Editing an antibody Fv against an AraC family transcriptional regulator

A phenylalanine in a short loop between two helices is the landmark of the site studied here. The target is an AraC family transcriptional regulator from Enterobacterales, possibly a single domain of it, and the binder is an antibody Fv.

Target sequence: MRRMFLRYTGKTPKEYYLDARLDLALSLLKQQGNSVGEVADTLNFFDSFHFSKAFKHKFGYAPSAVLKNTDQHPTDASPHN

Starting design: VH: QVQLQQSGGGLVQPGGSMKIFCAASGFSFYDSAIDWVRQSPEKGLEWVAEISSPSGTSETYYAESVKGRFTITRDDSKSRMSLQMNSLRAEDTGIYYCSGMEGGINYWGQGTTVTVSS VL: DIQLTQTPLSLPVSLGDQASISCRSSQSLLSGGPNYFIHWYLQKPGQSPKLLIYKASNRASGVPDRFSGSGSGTDFTLKISSVEAEDLGVYFCSQGYDNYTFGGGTKLEIK

Predicted complex (target, then binder):
């Protein structure tokens, strides 16, 4: 089962599920009114510390950086998380 | 049966180097983030580093107190990771644990003692 | 960094007593949803820590229902309704809100 899933998807079932949760996390963070902690909790991560590391691993930037970009001033130099 | 087995450790002089290991059985580092946490009488439990592994690649993260001195490497063929510790200081003395989640359960290795003393 | 302060440092009890251990954070641990990012661990003598409670009140798999967690904001409590001999050790709270830090520990001792 795991080897066949890896062959067809390029991922283990756990990796595929985590990857989908992080894609949803990005979408939720772009919506106004969602905090990093709320997204992490809603998507059933252990805490926002572990969520933020997984998110940064996938996307190359912290979840807090997404929140800053939603204010429509992309040159804002506010510190990250 | 899921287990994290640790090895290495011992006595080292300040400025020296040491490598410690965490090996999994019944547990895949490929699928799960693993943390290093150390314990000392002076600072208690302290997070040190993490290796995370979504998508078959891994990223490493370090506490500021060890960044630039400590390096995690992973060997997926042996379900093993190592923590290379360079430029060791007295404040690095402690029991080092690896820890991770598998099947909704939090597992910890048995601990490896590192003593930095002249 | 978020500081966690545990009290008491040592808690002597008799078997069958209720025990209560406090953890106070320097700032709120609220997730923004219904949960708090605080966790509780037990380290038995000569052993590594083991997760008891996650997100303030959820028991980890295999943890007996005599263990319960509660609290809000900055004040959190771990309760043991009837202490058994196997509950000896040091209890740690931890938080994962901003970074990953631990309380100083509370040693549960049988008189």
């Amino acid at each position: 089962m795991r080897r066949m899933f890896l062959r067809y998807t390029g991922k283990t079932p756990k990796e595929y599920y985590l990857d989908a949760r992080l894609d949803l996390a990005l979408s939720l963070l772009k919506q106004q009114g969602n905090s990093v902690g709320e997204v992490a909790d809603t998507l059933n991560f252990f805490d926002s510390f572990h969520f933020s590391k997984a998110f940064k691993h996938k996307f190359g930037y912290a979840p807090s950086a997404v929140l800053k970009n939603t204010d429509q001033h992309p040159t804002d130099a506010s510190p990250h998380n | 049966q899921v287990q994290l087995q640790q090895s290495g450790g011992g006595l080292v002089q300040p400025g020296g180097s040491m490598k410690i290991f965490c090996a999994a059985s019944g547990f895949s580092f490929y699928d799960s983030a693993i943390d290093w946490v150390r314990q000392s009488p002076e600072k208690g439990l302290e997070w040190v580093a993490e290796i995370s592994s979504p998508s078959g690649t891994s990223e490493t993260y370090y506490a500021e107190s060890v960044k630039g001195r400590f390096t995690i490497t992973r060997d997926d063929s042996k379900s093993r990771m190592s923590l290379q510790m360079n430029s060791l200081r007295a404040e690095d003395t402690g029991i080092y644990y690896c820890s991770g989640m598998e099947g909704g359960i939090n597992y910890w290795g048995q601990g490896t003692t590192v003593t930095v003393s002249s | 960094d978020i500081q966690l302060t545990q009290t008491p440092l040592s808690l002597p009890v008799s078997l069958g007593d209720q025990a209560s251990i406090s953890c106070r954070s320097s700032q709120s641990l609220l997730s923004g949803g219904p949960n708090y990012f605080i966790h509780w661990y037990l380290q038995k003598p000569g052993q590594s820590p083991k997760l008891l409670i996650y997100k303030a009140s959820n028991r980890a798999s295999g943890v007996p229902d005599r263990f319960s967690g509660s609290g809000s904001g900055t004040d959190f409590t771990l309760k043991i309704s009837s202490v058994e001999a196997e509950d000896l050790g040091v209890y740690f709270c931890s938080q994962g809100y901003d970074n990953y830090t631990f309380g100083g520990g509370t040693k549960l001792e049988i008189k």

All structures, and all verdicts on whether binding rises, falls or holds, are computed rather than measured. Numbering runs sequentially along each chain. Binder residues are marked VH or VL, and unmarked residues belong to the target.

In the starting model, VL surrounds that phenylalanine, F46, and touches its neighbours D41, D47, S48 and F49, while VH reaches K14, E15, H50 and H57. Each mutant is made from the running best, initially the starting design, and compared with it.

Following VH S58N + VL G33S + VL Y54R, predicted binding is reduced. Framework residue VL Y54 originally rests against F46, while the other two positions only graze the target. The mutant cannot be placed with confidence. Trading an aromatic partner of F46 for a charge is a plausible cause, although the edits are not separated.

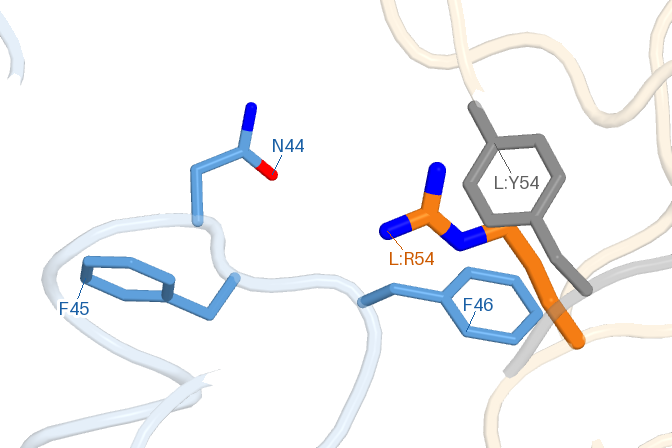
VL Y54R near target N44, F45 and F46, with the old side chain gray, the new one orange and target residues blue. Dashes in these pictures mark polar contacts in a single prediction; the description keeps to bonds found in a majority of the models.

It is the VL G32D + VL N99Q mutant that is assessed next, and its predicted binding is weaker than that of the running best. VL G32 in CDR-L1 lies at the edge of S35 and E38, and VL N99 in CDR-L3 just reaches F49. No reliable pose emerges. An aspartate near E38 could be repelled, but such light contacts settle little.

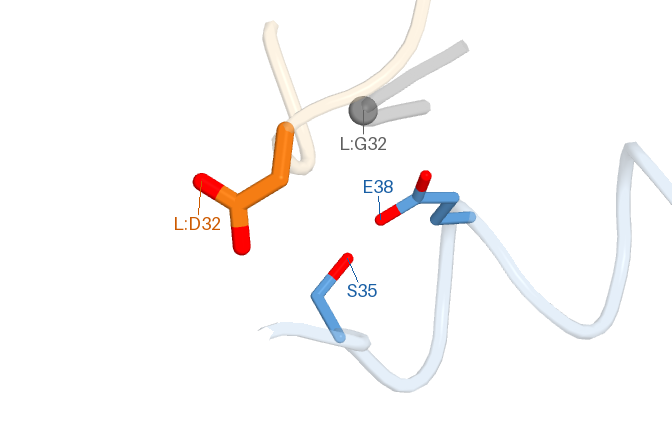
VL G32D near target S35 and E38, with the mutant laid onto the earlier pose.

Relative to the running best, VH Y30K + VH S58Q + VL Y97S makes the predicted interaction neither stronger nor weaker. VH position 30 gives up its packing on T12 and E15, VH position 58 loses its faint touch on H57, and VL position 97 loses a backbone hydrogen bond to S48. These contacts may matter little, or new packing of VH M101 on F46 may compensate. The edits are not kept.

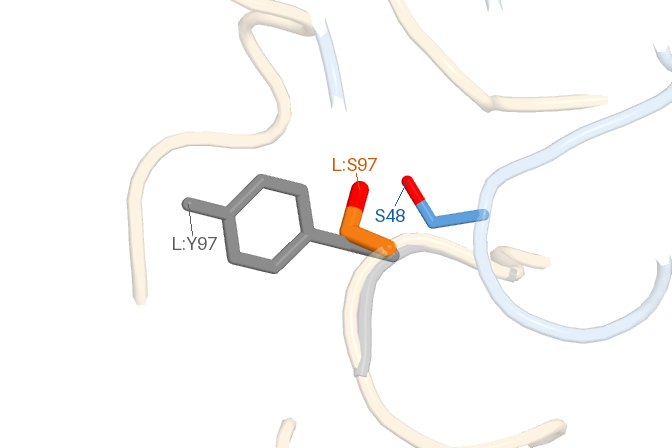
VL Y97S beside target S48.

Bottom line on VL G96T: poorer predicted binding. VL G96 in CDR-L3 hydrogen-bonds backbone to backbone with S48 and F49, and with threonine the pose becomes uncertain. So close an approach probably leaves little room for a branched side chain.

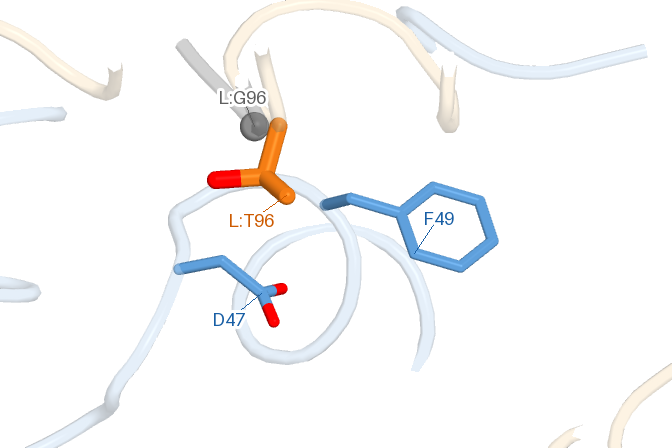
VL G96T near target D47 and F49.

Following VH G104F, predicted binding is enhanced. The CDR-H3 glycine makes no stable contact, whereas phenylalanine packs against N44 and F46. VH M101 also settles on F46, although VH D35 loses its hydrogen bond to H50. The gain likely comes from covering more of the F46 ring with nonpolar surface. This mutant becomes the running best.

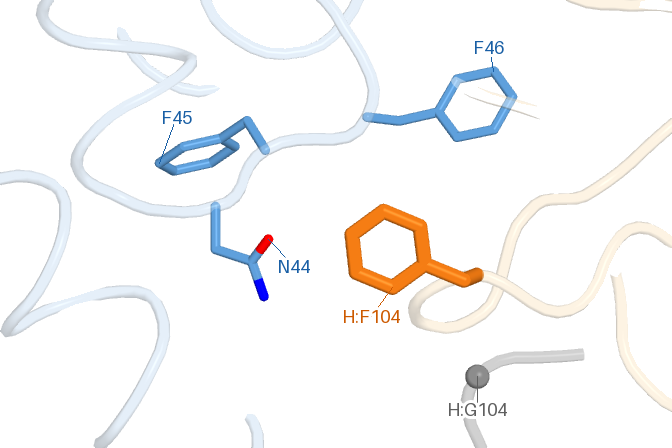
VH G104F with target N44, F45 and F46.

For VL F37R + VL G96K, predicted binding is much weaker than that of the running best. VL F37 in CDR-L1 lies across G37, D41, D47 and S48, and VL G96 meets the target backbone close by. With long, charged side chains at both positions, no dependable pose is found. The nearby aspartates apparently do not make up for the disturbed fit.

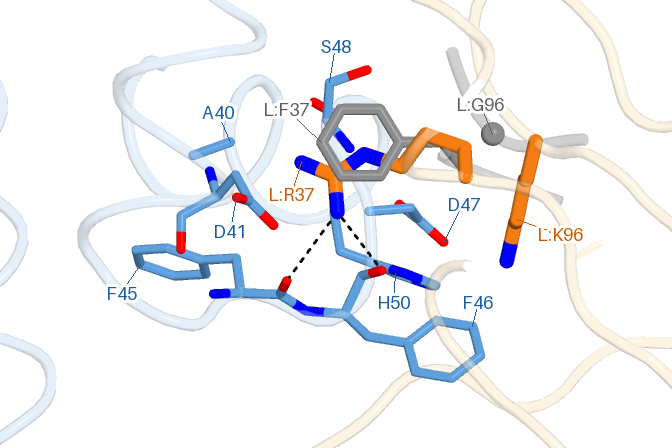
VL F37R + VL G96K among target D41, F46, D47, S48 and H50.

Relative to the running best, VL F37I makes the predicted interaction far weaker. The contacts of the ring give way to an unresolved binding mode. Isoleucine is also hydrophobic, so this single edit suggests that the surface from G37 to S48 calls for a broad, flat shape as well.

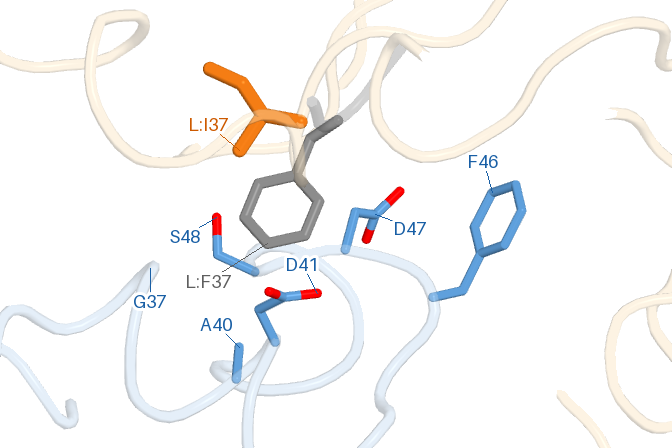
VL F37I facing target G37, D41, D47 and S48.

Bottom line on VH P54L + VL N99D: greatly improved predicted binding. Proline in CDR-H2 packs on E15 and H57, whereas leucine reaches L18, D19, L22, H57 and K58. VH T57 gains a hydrogen bond to H57, and VH D35 regains its bond to H50. VL position 99 only skims F49, as before. Leucine nestling against two target leucines is the likelier explanation, though it is not tested alone. Both edits enter the running best.

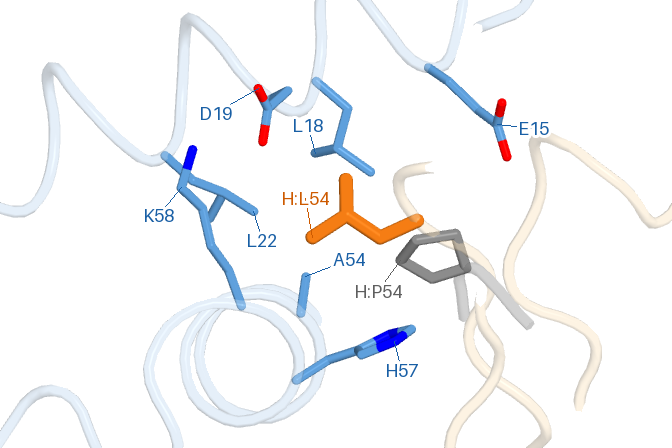
VH P54L among target L18, D19, L22, H57 and K58.

Following VH L54I + VL F37Y, predicted binding is reduced. Isoleucine keeps L18 and H57 and adds A54, but lets go of D19, L22 and K58. Tyrosine retains most of the ring's packing and hydrogen-bonds to the backbone of G37 and D41. The new bonds seem not to repay the lost packing, but either edit could be responsible.

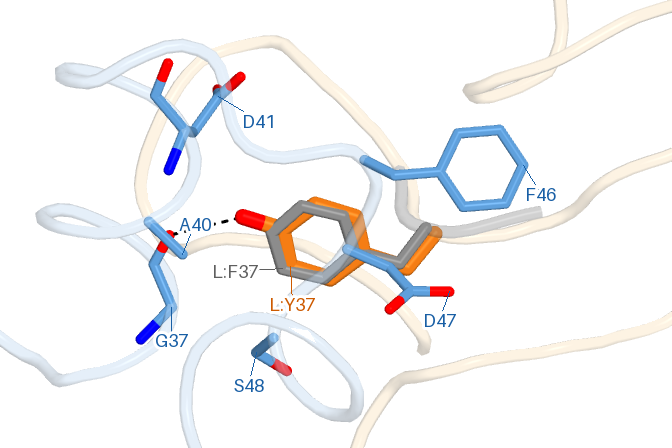
VL F37Y facing target G37, D41, D47 and S48.

With VH L54I + VL F37S, predicted binding is much weaker than that of the running best. Isoleucine here retains most of the leucine's partners, while serine scarcely reaches D47 and S48, and VL G96 loses a hydrogen bond to S48. This mutant differs from the preceding one only at VL position 37, so its steeper fall points to the missing aromatic ring.

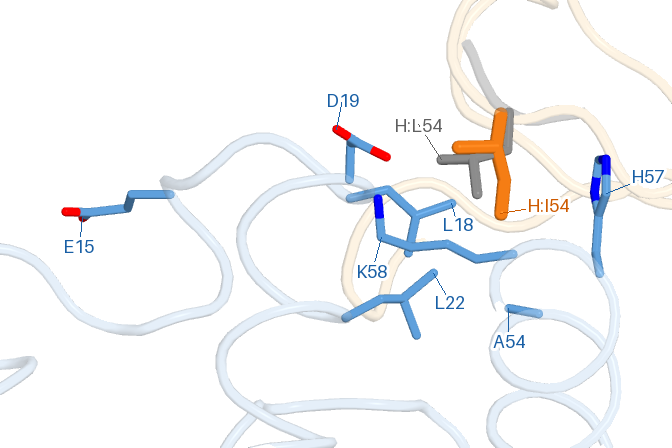
VH L54I among target L18, L22, A54, H57 and K58.

Relative to the running best, VL F37Y + VL K55M + VL D98I makes the predicted interaction far weaker. VL K55 in CDR-L2 forms a salt bridge with D41, hydrogen-bonds to the F45 backbone and packs on F46, whereas VL D98 only brushes F49. The mutant has no trustworthy pose. Methionine can make neither polar bond, which may add to any cost of the tyrosine beside it.

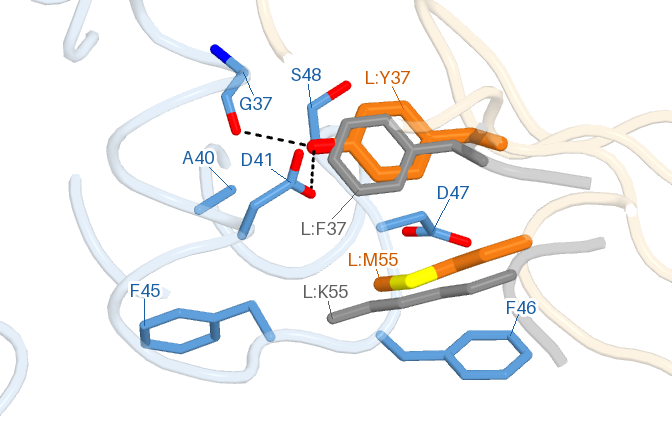
VL F37Y + VL K55M near target G37, D41, F45, F46 and D47.

Bottom line on VH S53D + VH L54P: much poorer predicted binding. The restored proline packs only on H57, the aspartate hardly meets the target, and VH S52 loses a hydrogen bond to H57. VL D99 is still present, which supports leucine as the source of the earlier gain, although the added acid may carry its own penalty.

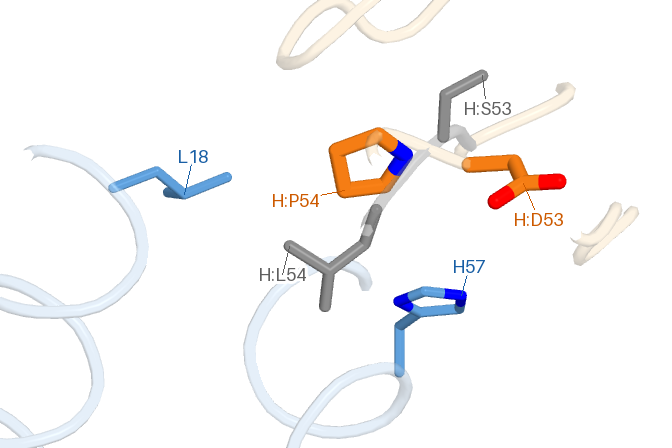
VH S53D + VH L54P near target L18 and H57, with the old binder laid onto the new pose.

Following VH T57V, predicted binding is reduced. The CDR-H2 threonine hydrogen-bonds to H57. Valine, similar in shape but without the hydroxyl, packs on H57 and bonds to it through the backbone, while VH S52 loses its packing there. A polar side chain appears to suit this spot beside the histidine better.

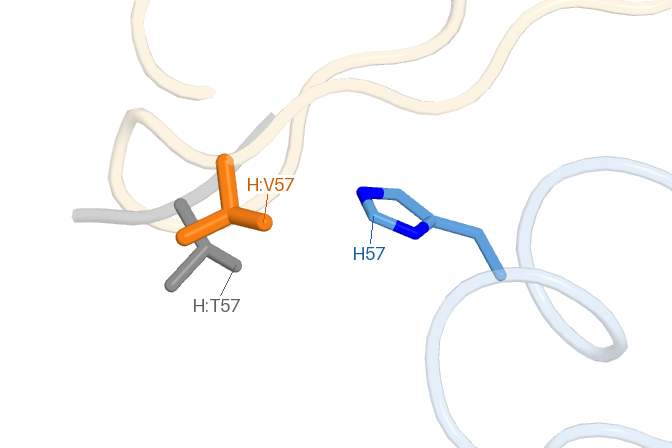
VH T57V beside target H57.

The VH L54G + VL D99S mutant has predicted binding far below that of the running best. Glycine abandons the patch around L18 and L22, leaving a faint contact with E15, and VH T57 loses its bond to H57. VL position 99 remains marginal, so the vacated hydrophobic patch is the more probable cause.

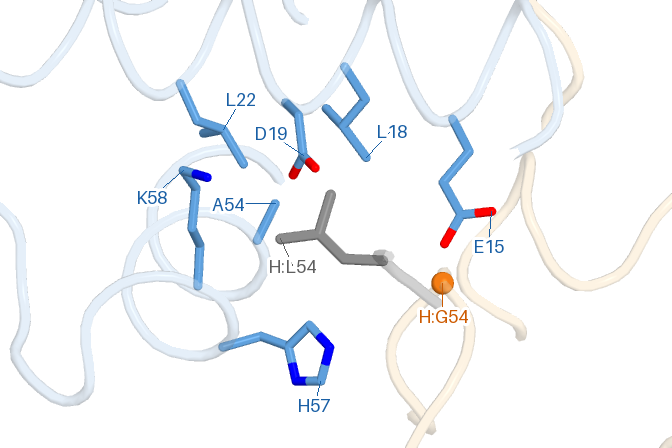
VH L54G near target E15, L18, L22 and H57.

Relative to the running best, VL F37S + VL K55R makes the predicted interaction far weaker. Arginine reproduces the lysine's contacts with D41, F45 and F46. Serine hydrogen-bonds to S48 but gives up the ring's packing, and VH contacts with K53 and H57 also lapse. The pattern again implicates the loss of VL F37.

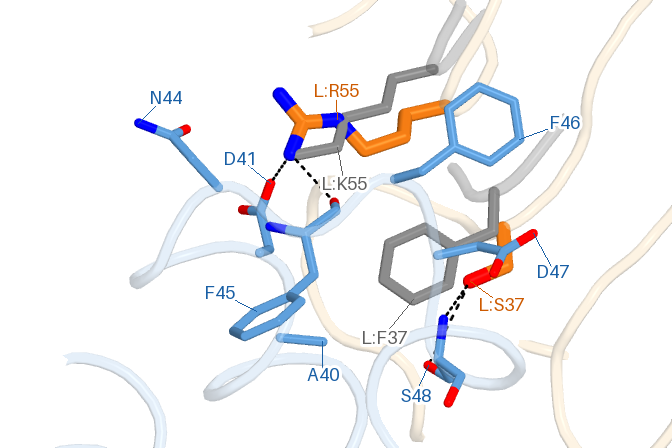
VL F37S + VL K55R near target D41, F45, F46, D47 and S48.

Bottom line on VH S53F + VH M101L + VL Y100M: improved predicted binding. VH L101 in CDR-H3 keeps the packing on F46 and adds H50, while losing a backbone hydrogen bond to K14. VL M100 in CDR-L3 stays on F49 but releases H50, and VH F53 makes only glancing contact with L18 and H57. Elsewhere, VH D31 shifts from T12 and E15 to L18, and VH Y61 gains K56. Better nonpolar packing around F46 and H50 may contribute, but no edit can be credited alone. All three join the running best.

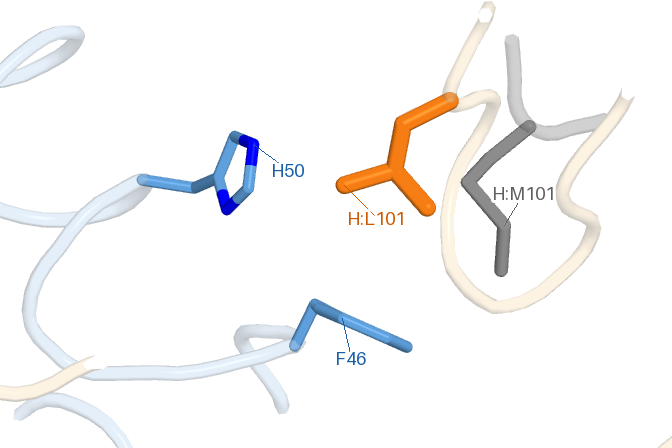
VH M101L with target F46 and H50.

Following VH T57Q, predicted binding is essentially unaltered. A backbone hydrogen bond to H57 replaces the one from threonine. Valine makes such a bond too yet fares worse, so polarity may matter more than a particular side-chain bond, although the two edits are tested on different designs. Threonine is retained.

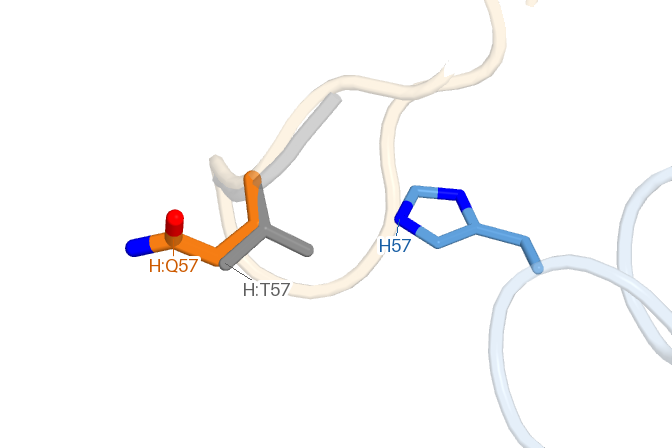
VH T57Q beside target H57, with the old binder laid onto the new pose.

For VL S31L + VL Y54H + VL K55Y, predicted binding is much weaker than that of the running best. VL S31 has no lasting contact at this stage, but VL Y54 and VL K55 both flank F46, and tyrosine cannot replace the salt bridge to D41. The model yields no convincing placement. Disruption around F46 and D41 is a reasonable inference, with the share of each edit unknown.

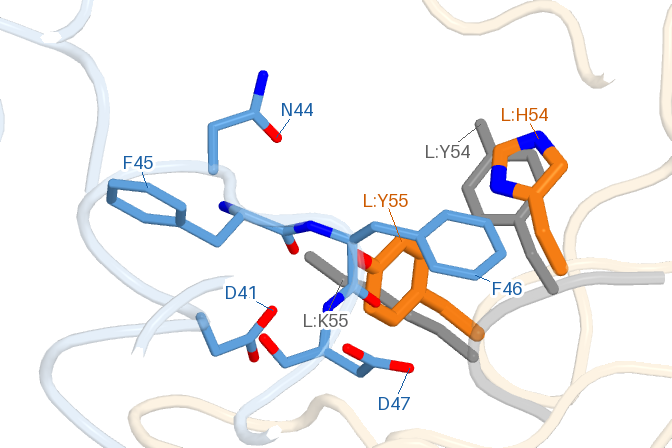
VL Y54H + VL K55Y near target D41, F45 and F46, with the mutant laid onto the earlier pose.

The best design overall carries VH S53F + VH P54L + VH M101L + VH G104F + VL N99D + VL Y100M. Its modelled interface is confident, and its predicted binding is far better than that of the starting design.

Final design: VH: QVQLQQSGGGLVQPGGSMKIFCAASGFSFYDSAIDWVRQSPEKGLEWVAEISFLSGTSETYYAESVKGRFTITRDDSKSRMSLQMNSLRAEDTGIYYCSGLEGFINYWGQGTTVTVSS VL: DIQLTQTPLSLPVSLGDQASISCRSSQSLLSGGPNYFIHWYLQKPGQSPKLLIYKASNRASGVPDRFSGSGSGTDFTLKISSVEAEDLGVYFCSQGYDDMTFGGGTKLEIK

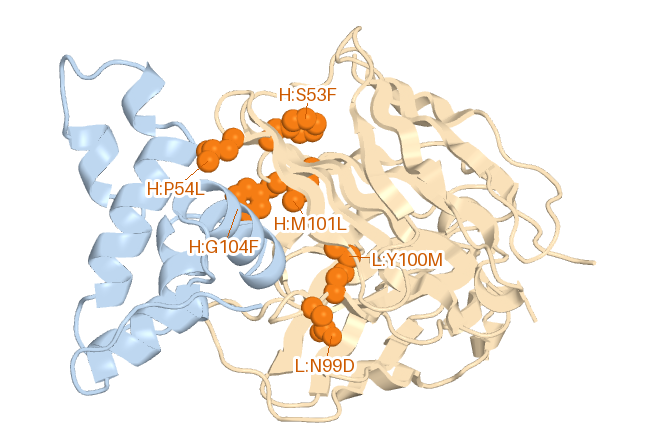
The whole final complex, with the target pale blue, the binder pale orange and side chains that differ from the start as orange spheres.

The predictions favor a binder that encloses F46 in aromatic and aliphatic side chains, here VH F104, VH L101, VL L51 and VL Y54. They favor a flat ring at VL position 37 across G37, D41, D47 and S48, a positive charge at VL position 55 facing D41, and glycine at VL position 96 against the S48 and F49 backbone. On the other side of the site, they favor leucine at VH position 54 for the L18 and L22 patch, and a polar residue at VH position 57 beside H57.

The changes to avoid, on these predictions, are replacing the VL F37 ring with a small or branched side chain, adding bulk at VL position 96, shrinking VH L54 and removing the charge of VL K55. The evidence for the last two comes only from combined edits. In these models, extra hydrogen bonds do not rescue mutants that lose close packing.